# Minibinder design against an AraC family transcriptional regulator

The target is an AraC family transcriptional regulator from Pseudomonadota.

Target sequence: MTNKPSEQASRAEYARRINRVLNYIDAHLDQPLDGAHMADIANFSRFHFHRIFAAWMGETLGSYAQRRRLEKAAFRLSCGSKETVLETALATGFQSGEAFARAFKLKFGCTPSAWRSTTLERLKTQAATIGQPPGSQQSNPDQVSAISIRQTHARSANLRALVT

Starting binder: NEYPISSYSELILFIGLAVVIAKIIKKKLKKNDKEADKIALKALLKFLEKIKKRVTNPDPKEVVEALIEKVKEAIKKGLSFKEVLKEFMDFM

Co-folded model of the target and the binder:
Amino acid sequence: MTNKPSEQASRAEYARRINRVLNYIDAHLDQPLDGAHMADIANFSRFHFHRIFAAWMGETLGSYAQRRRLEKAAFRLSCGSKETVLETALATGFQSGEAFARAFKLKFGCTPSAWRSTTLERLKTQAATIGQPPGSQQSNPDQVSAISIRQTHARSANLRALVT
Amino acid sequence: NEYPISSYSELILFIGLAVVIAKIIKKKLKKNDKEADKIALKALLKFLEKIKKRVTNPDPKEVVEALIEKVKEAIKKGLSFKEVLKEFMDFM
Repeated sequence: MTNKPSEQASRAEYARRINRVLNYIDAHLDQPLDGAHMADIANFSRFHFHRIFAAWMGETLGSYAQRRRLEKAAFRLSCGSKETVLETALATGFQSGEAFARAFKLKFGCTPSAWRSTTLERLKTQAATIGQPPGSQQSNPDQVSAISIRQTHARSANLRALVT
Repeated sequence: NEYPISSYSELILFIGLAVVIAKIIKKKLKKNDKEADKIALKALLKFLEKIKKRVTNPDPKEVVEALIEKVKEAIKKGLSFKEVLKEFMDFM
């Protein structure tokens, strides 16, 4: 069974309309999101919008927004931001540091503070390696690569990359 | 180690590390800010290229490729390291 050209064109249009919604969400993550408004932006029926979004994305609109908030927060924490954990939580749309920490741990398997510390631990490992004479040390546990953080996001990350 | 990067969560961590290392390189330079920014951005570019080689999935790879292009354009335009970091935070 093969797709007709008109069906492929319809899928491309839906992709563009969904991309408009994703761009809006990512630009407004620090605010409450209005599903009816987003349906209007992309010319979707308000009645069908949430089902269309979930079917296309493989996750609900609310789940997408939460995931994106957590992903942006994780990057801020990893990149040596001067923000506190609380400031990061508020900047990415969470109501409290407590709610942020719970959601973050559920997604990433560790606390926001532990996530930040992973970056510092890697810097210590790099500094120790650079400052060590060759062949002077026993095995070093700091040679552990990236933390075992399970992938949780779907194809939506690819759509986001393409629109920026 | 050659552990492949196969998730966006892992990619976030490695890109964040690359940024911090580039910041440290910039801080250790005893040059004017423009020269230090250019050197730090070139170091960041090298780190991103290494991260790209470890990415096995096309979705995370496209993210790294977009960031690489942003850094290349920033070097060409003479943008500051701070401006590039802001672009990264908006993109990610």

Every structure and every effect on binding described here comes from computation, not experiment.

## 1. p.Ile12Ala

With p.Ile12Ala, the design is predicted to bind far more poorly than the starting binder, which remains the current lead. Ile12, in binder helix 1, nestles against target Glu71, Ala74, Phe75 and Trp115. The alanine mutant cannot be placed reliably on the target, so its contacts are unknown. A lone methyl group is probably too small to fill this largely hydrophobic site.

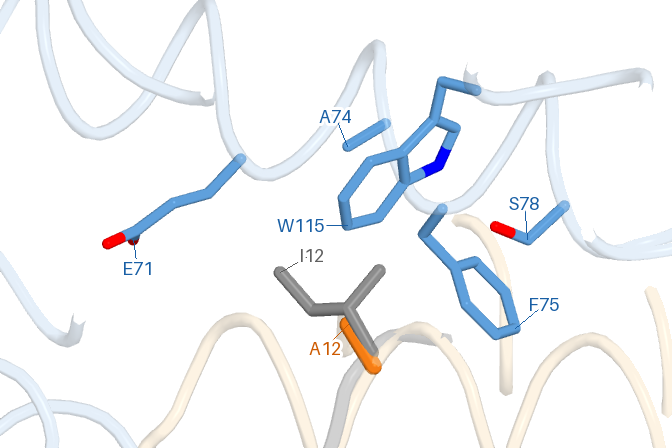
Binder p.Ile12Ala, overlaid on the earlier pose, with the old side chain in gray, the new one in orange and target Glu71, Ala74, Phe75 and Trp115 in blue. Throughout, dashed lines are the polar contacts of just the one model drawn; only those that persist from model to model count as bonds in the text.

## 2. p.Met92Ser

The p.Met92Ser mutant, set against the current lead, is modelled as a far weaker binder and is dropped. Met92, the binder's last residue, rests on target Phe75 and forms a backbone hydrogen bond to target Arg68. With serine, no dependable binding arrangement emerges. Serine offers the same backbone, so the likelier cost is the loss of methionine's long, nonpolar side chain from the aromatic ring.

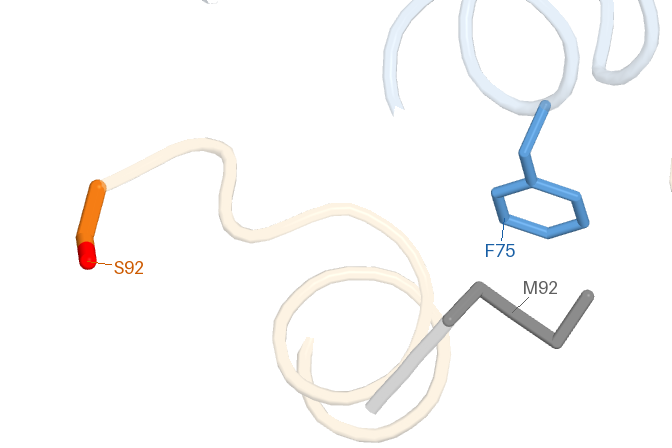
Binder p.Met92Ser, overlaid on the earlier pose, with target Phe75.

## 3. p.Leu13Glu

All told, the p.Leu13Glu mutant is expected to bind more weakly than the current lead and is not kept. Leu13 in binder helix 1 lies against target Trp115 and Arg122. Glutamate retains Trp115 but meets target Gln126 in place of Arg122, forming no salt bridge. The binder moves, gaining some contacts but losing those from its Ser9, Ile12 and Val20 to target Phe108, Ala74 and Cys79, respectively. A carboxylate may be poorly suited to this partly nonpolar spot.

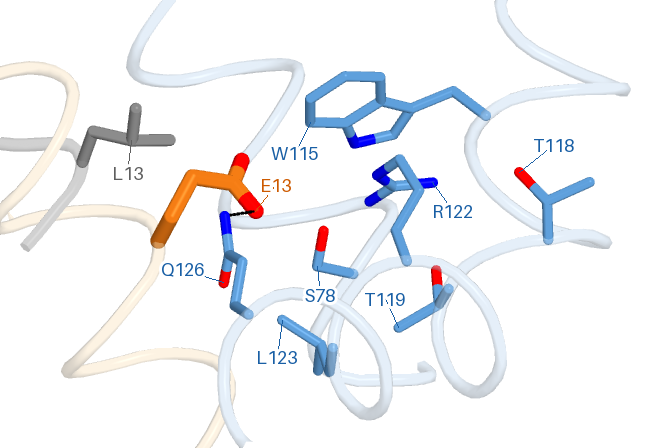
Binder p.Leu13Glu with target Trp115, Arg122 and Gln126.

## 4. p.Val63Trp

Introducing p.Val63Trp gives a poorer predicted binder than the current lead, so valine stays. Val63 in binder helix 3 has no consistent target contact, and tryptophan only grazes target Arg68. As the binder repositions, its Lys23 loses a hydrogen bond to the target Gly80 backbone and its Leu85 leaves target Cys79. The bulky ring may disturb the interface indirectly.

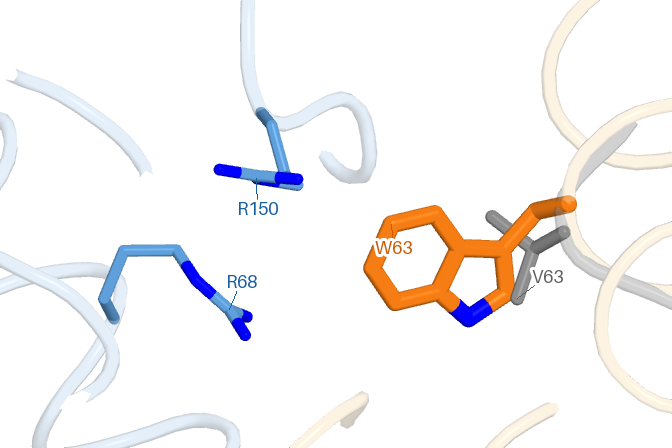
Binder p.Val63Trp with target Arg68 and Arg150, the old binder overlaid on the new pose.

## 5. p.Leu13Arg

Set against the current lead, p.Leu13Arg is predicted to bind more strongly, and the mutation is carried forward. In an adjusted pose, binder Arg13 keeps leucine's contacts with target Trp115 and Arg122, adds target Thr118 and donates a hydrogen bond to the Trp115 backbone. Its long aliphatic stem plausibly stands in for leucine while the polar tip provides an anchor. Together these seem to outweigh repulsion from the nearby positive charge of Arg122.

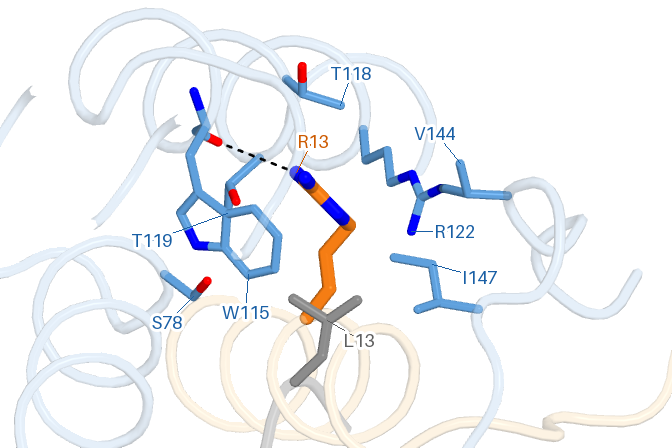
Binder p.Leu13Arg with target Trp115, Thr118, Thr119 and Arg122.

## 6. p.Arg54Tyr

Overall, the p.Arg54Tyr mutant is computed to bind much like the current lead and is not adopted. Arg54 in binder helix 2 makes no lasting contact with the target. Tyrosine reaches target Ile130 and Pro133, and the binder shifts so that its Met89 gains contacts with target Arg76 and Cys79. Aromatic rings often pair well with proline, but the added packing brings no evident benefit.

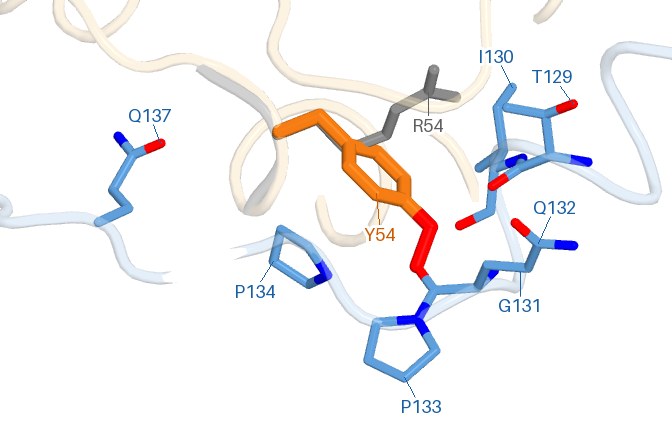
Binder p.Arg54Tyr with target Ile130 and Pro133, the old binder overlaid on the new pose.

## 7. p.Arg13Tyr

With p.Arg13Tyr, the design is expected to be a poorer binder than the current lead, so Arg13 stays. Tyrosine touches target Trp115, Thr118, Thr119, Arg122, Pro133 and Pro134, and hydrogen-bonds to Arg122 and the Thr118 backbone. The pose changes, giving binder Tyr3 and Glu10 new contacts along target residues 131–133.

A broader footprint is therefore no guarantee of improvement. The hydrogen bond to the target Trp115 backbone may matter more, since arginine makes it and leucine, glutamate and tyrosine do not.

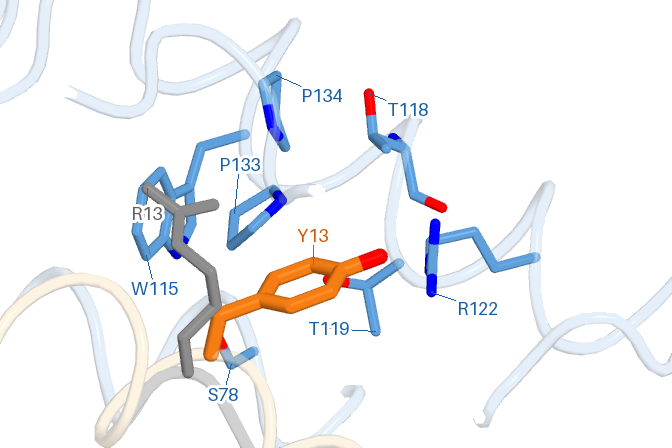
Binder p.Arg13Tyr with target Trp115, Thr118, Arg122, Pro133 and Pro134.

## 8. p.Tyr8Gly

The p.Tyr8Gly mutant is modelled as a weaker binder than the current lead and is discarded. Tyr8 in binder helix 1 leans on target Glu71 and His153. Glycine gives up both and forms a backbone-to-backbone hydrogen bond with target Gln143. In the altered pose, binder Ser9 meets target Trp115, while binder Leu11 and Ile12 meet target Ile147. These gains apparently cannot replace the ring, and glycine may also loosen the helix.

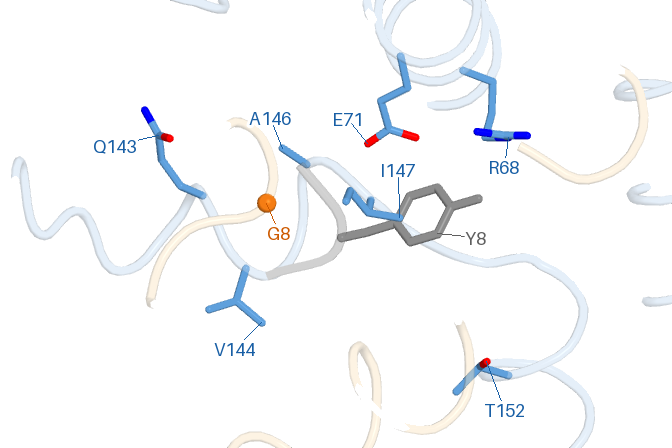
Binder p.Tyr8Gly with target Glu71, Gln143 and Ile147.

## 9. p.Phe14Tyr

All told, p.Phe14Tyr leaves predicted binding about the same, and the current lead is unchanged. Phe14 in binder helix 1 only brushes target Arg122, as does tyrosine despite a change in pose. The added hydroxyl appears to find no useful partner.

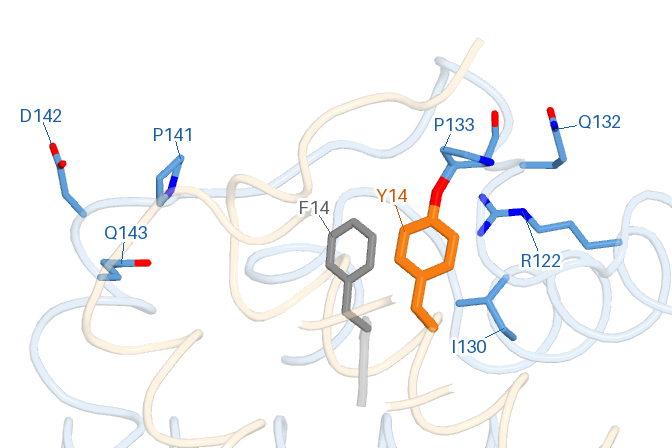
Binder p.Phe14Tyr with target Arg122, Pro133 and Pro141.

## 10. p.Glu62Pro

A binder carrying p.Glu62Pro is predicted to be on par with the current lead and is not taken forward. Glu62 in binder helix 3 makes glancing contact with target Asn158, while proline, in a shifted pose, has no regular target partner. Proline often disrupts helices, but it seems tolerated at this marginal position.

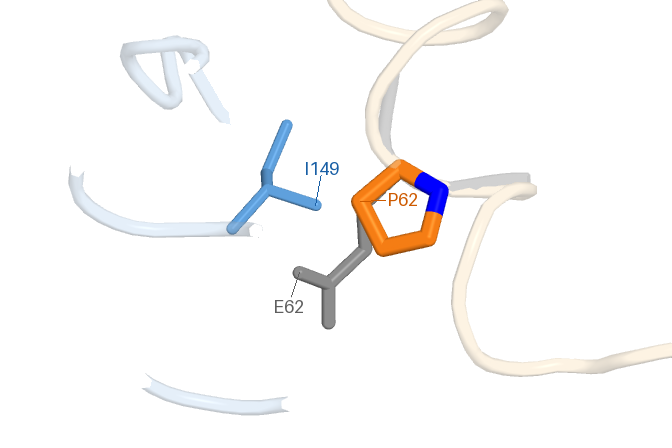
Binder p.Glu62Pro with target Ile149, the old binder overlaid on the new pose.

## 11. p.Phe14Gln

Compared with the current lead, the p.Phe14Gln mutant is computed to be a stronger binder, so Gln14 joins Arg13 in the design. Like phenylalanine and tyrosine at this helix 1 position, glutamine merely skims target Arg122, so its direct contacts do not explain the gain. The binder does move, and a flexible polar side chain may let it settle better than either aromatic ring allows.

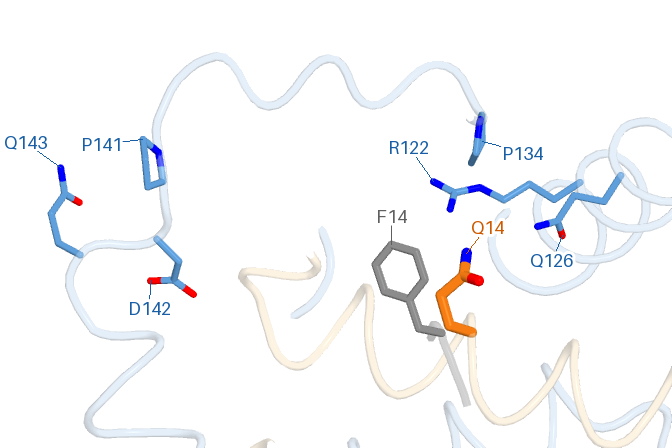
Binder p.Phe14Gln with target Arg122, Gln126 and Pro134.

## 12. p.Tyr3Ala

On balance, the p.Tyr3Ala mutant is expected to bind about as well as the current lead, which keeps its tyrosine. Tyr3, in the binder's N-terminal loop, sits against target Pro133 and Pro134, whereas alanine holds no persistent contact. As with binder position 54, touching this proline-containing stretch seems to contribute little.

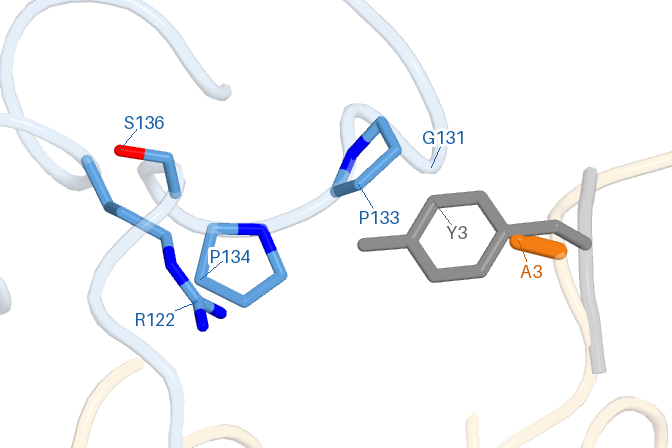
Binder p.Tyr3Ala with target Pro133 and Pro134.

## 13. p.Ile12Asn

Introducing p.Ile12Asn gives a far poorer predicted binder than the current lead, so isoleucine stays. Binder Ile12 here contacts target Glu71, Ala74 and Phe75. In a changed pose, asparagine still touches Ala74 and Phe75 and hydrogen-bonds to the backbones of Glu71 and Phe75. Those bonds probably fail to repay the cost of stripping water from an amide. Together with the alanine mutant, this suggests that the site needs both bulk and hydrophobicity.

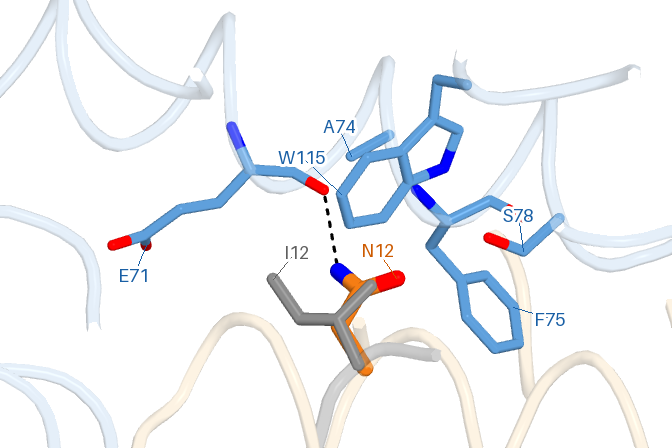
Binder p.Ile12Asn with target Glu71, Ala74, Phe75 and Trp115.

## 14. p.Ser7Phe

The p.Ser7Phe mutant, set against the current lead, is modelled as a weaker binder and is dropped. Ser7, in the loop just before binder helix 1, has only fleeting contact with target Gln138. Phenylalanine rests against target Pro141, and the binder shifts to bring its Ile5 onto target Lys107. These added contacts do not explain the decline. Serine often caps the start of a helix, a role that phenylalanine would fill poorly.

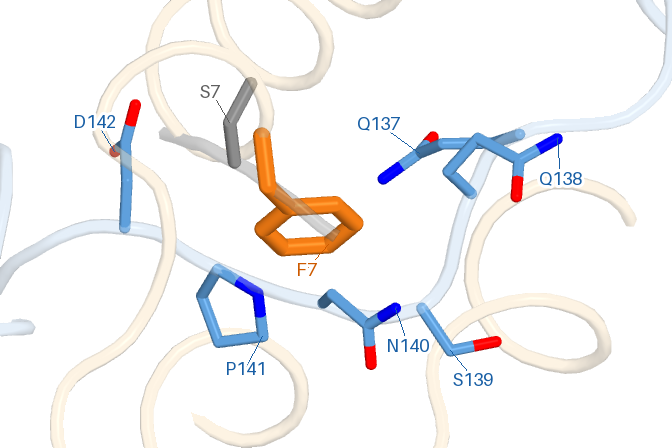
Binder p.Ser7Phe with target Gln138 and Pro141, the old binder overlaid on the new pose.

## 15. p.Ile15Val

All told, the p.Ile15Val mutant is predicted to bind much as the current lead does, and Ile15 is retained. Both side chains reach from binder helix 1 to target Phe75, and a change in pose adds a contact between binder Leu85 and target Cys79. Valine is one carbon smaller but still branched and nonpolar, which appears sufficient here.

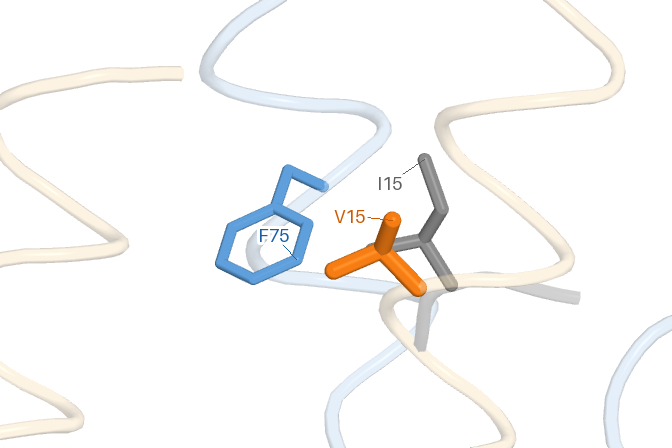
Binder p.Ile15Val with target Phe75.

## 16. p.Val20His

With p.Val20His, the design is expected to be a better binder than the current lead and replaces it. Val20 in binder helix 1 contacts target Cys79 and Leu123, and histidine keeps both while extending to target Gly80. Elsewhere, binder Val19 gains target Phe75, and binder Phe91 forms a backbone hydrogen bond to target Arg68. The larger, flat ring may cover the target's Cys79–Gly80 loop more fully than valine can.

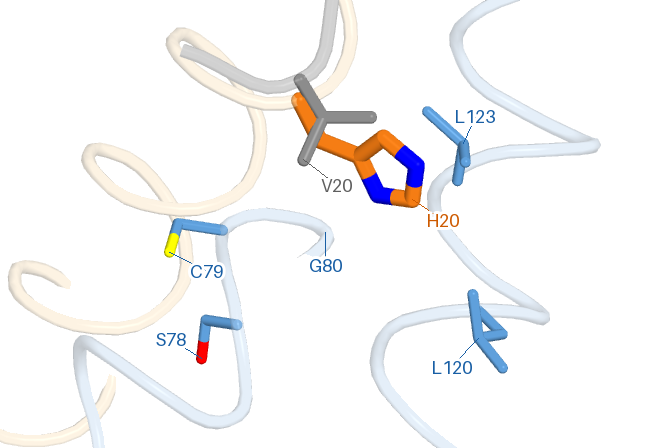
Binder p.Val20His with target Cys79, Gly80 and Leu123.

## 17. p.His20Phe

Set against the current lead, the p.His20Phe mutant is computed to be a roughly equivalent binder, so His20 stays. Although the pose changes, phenylalanine preserves the contacts with target Cys79, Gly80 and Leu123 and adds target Leu120. The similar outcomes suggest that ring shape and reach matter more here than histidine's polarity.

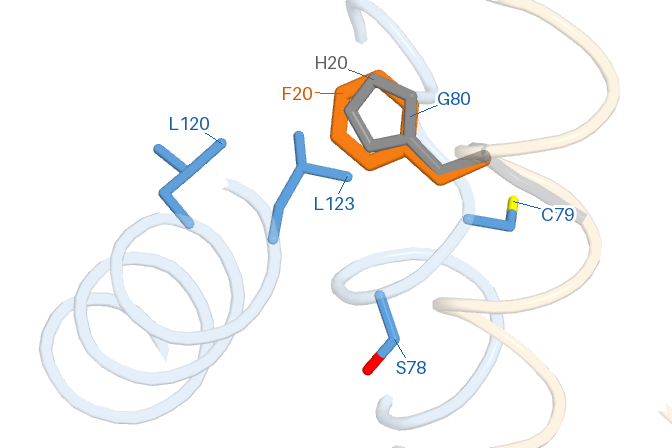
Binder p.His20Phe with target Cys79, Gly80, Leu120 and Leu123, the old binder overlaid on the new pose.

## The resulting design and what the target favors

The best design overall carries p.Leu13Arg, p.Phe14Gln and p.Val20His. It is predicted to bind far better than the starting binder, and its interface is modelled with confidence.

Final binder: NEYPISSYSELIRQIGLAVHIAKIIKKKLKKNDKEADKIALKALLKFLEKIKKRVTNPDPKEVVEALIEKVKEAIKKGLSFKEVLKEFMDFM

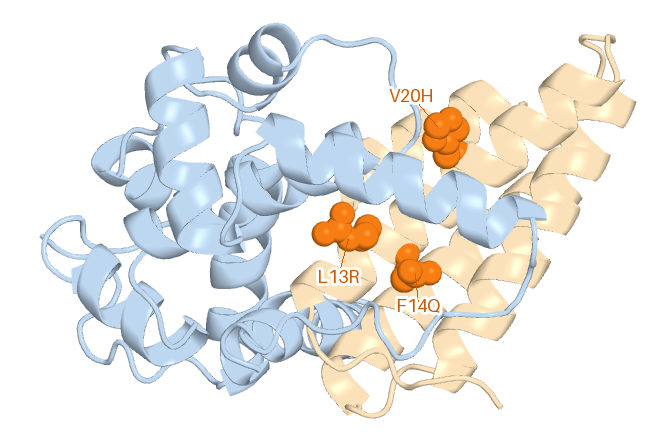
The whole final complex, with the target in pale blue, the binder in pale orange and the side chains changed from the start as orange spheres.

The predictions favor a binder whose helix 1 presents a mostly hydrophobic face to the target surface around Phe75, Cys79, Trp115 and Leu123. Binder position 12 calls for nonpolar bulk, with isoleucine far ahead of alanine and asparagine. At position 8, tyrosine against target Glu71 is preferred to glycine, while position 15 accepts isoleucine or valine. The binder's C-terminal residues also surround target Phe75 and form backbone hydrogen bonds to target Arg68 and Lys72. Among them, Met92 is strongly preferred to serine.

Around this core, the predictions favor arginine at binder position 13, where it finally hydrogen-bonds to target Thr119 as well as the Trp115 backbone. They also favor glutamine over phenylalanine or tyrosine at 14, and a ring such as histidine or phenylalanine at 20.

They argue against shrinking the binder's anchors at 8, 12 and 92, and against glutamate or tyrosine at 13, phenylalanine at 7 and tryptophan at 63. Extra contacts with target residues 130–141 bring no predicted gain in the mutants that add them, so preserving the core packing takes priority over enlarging the footprint.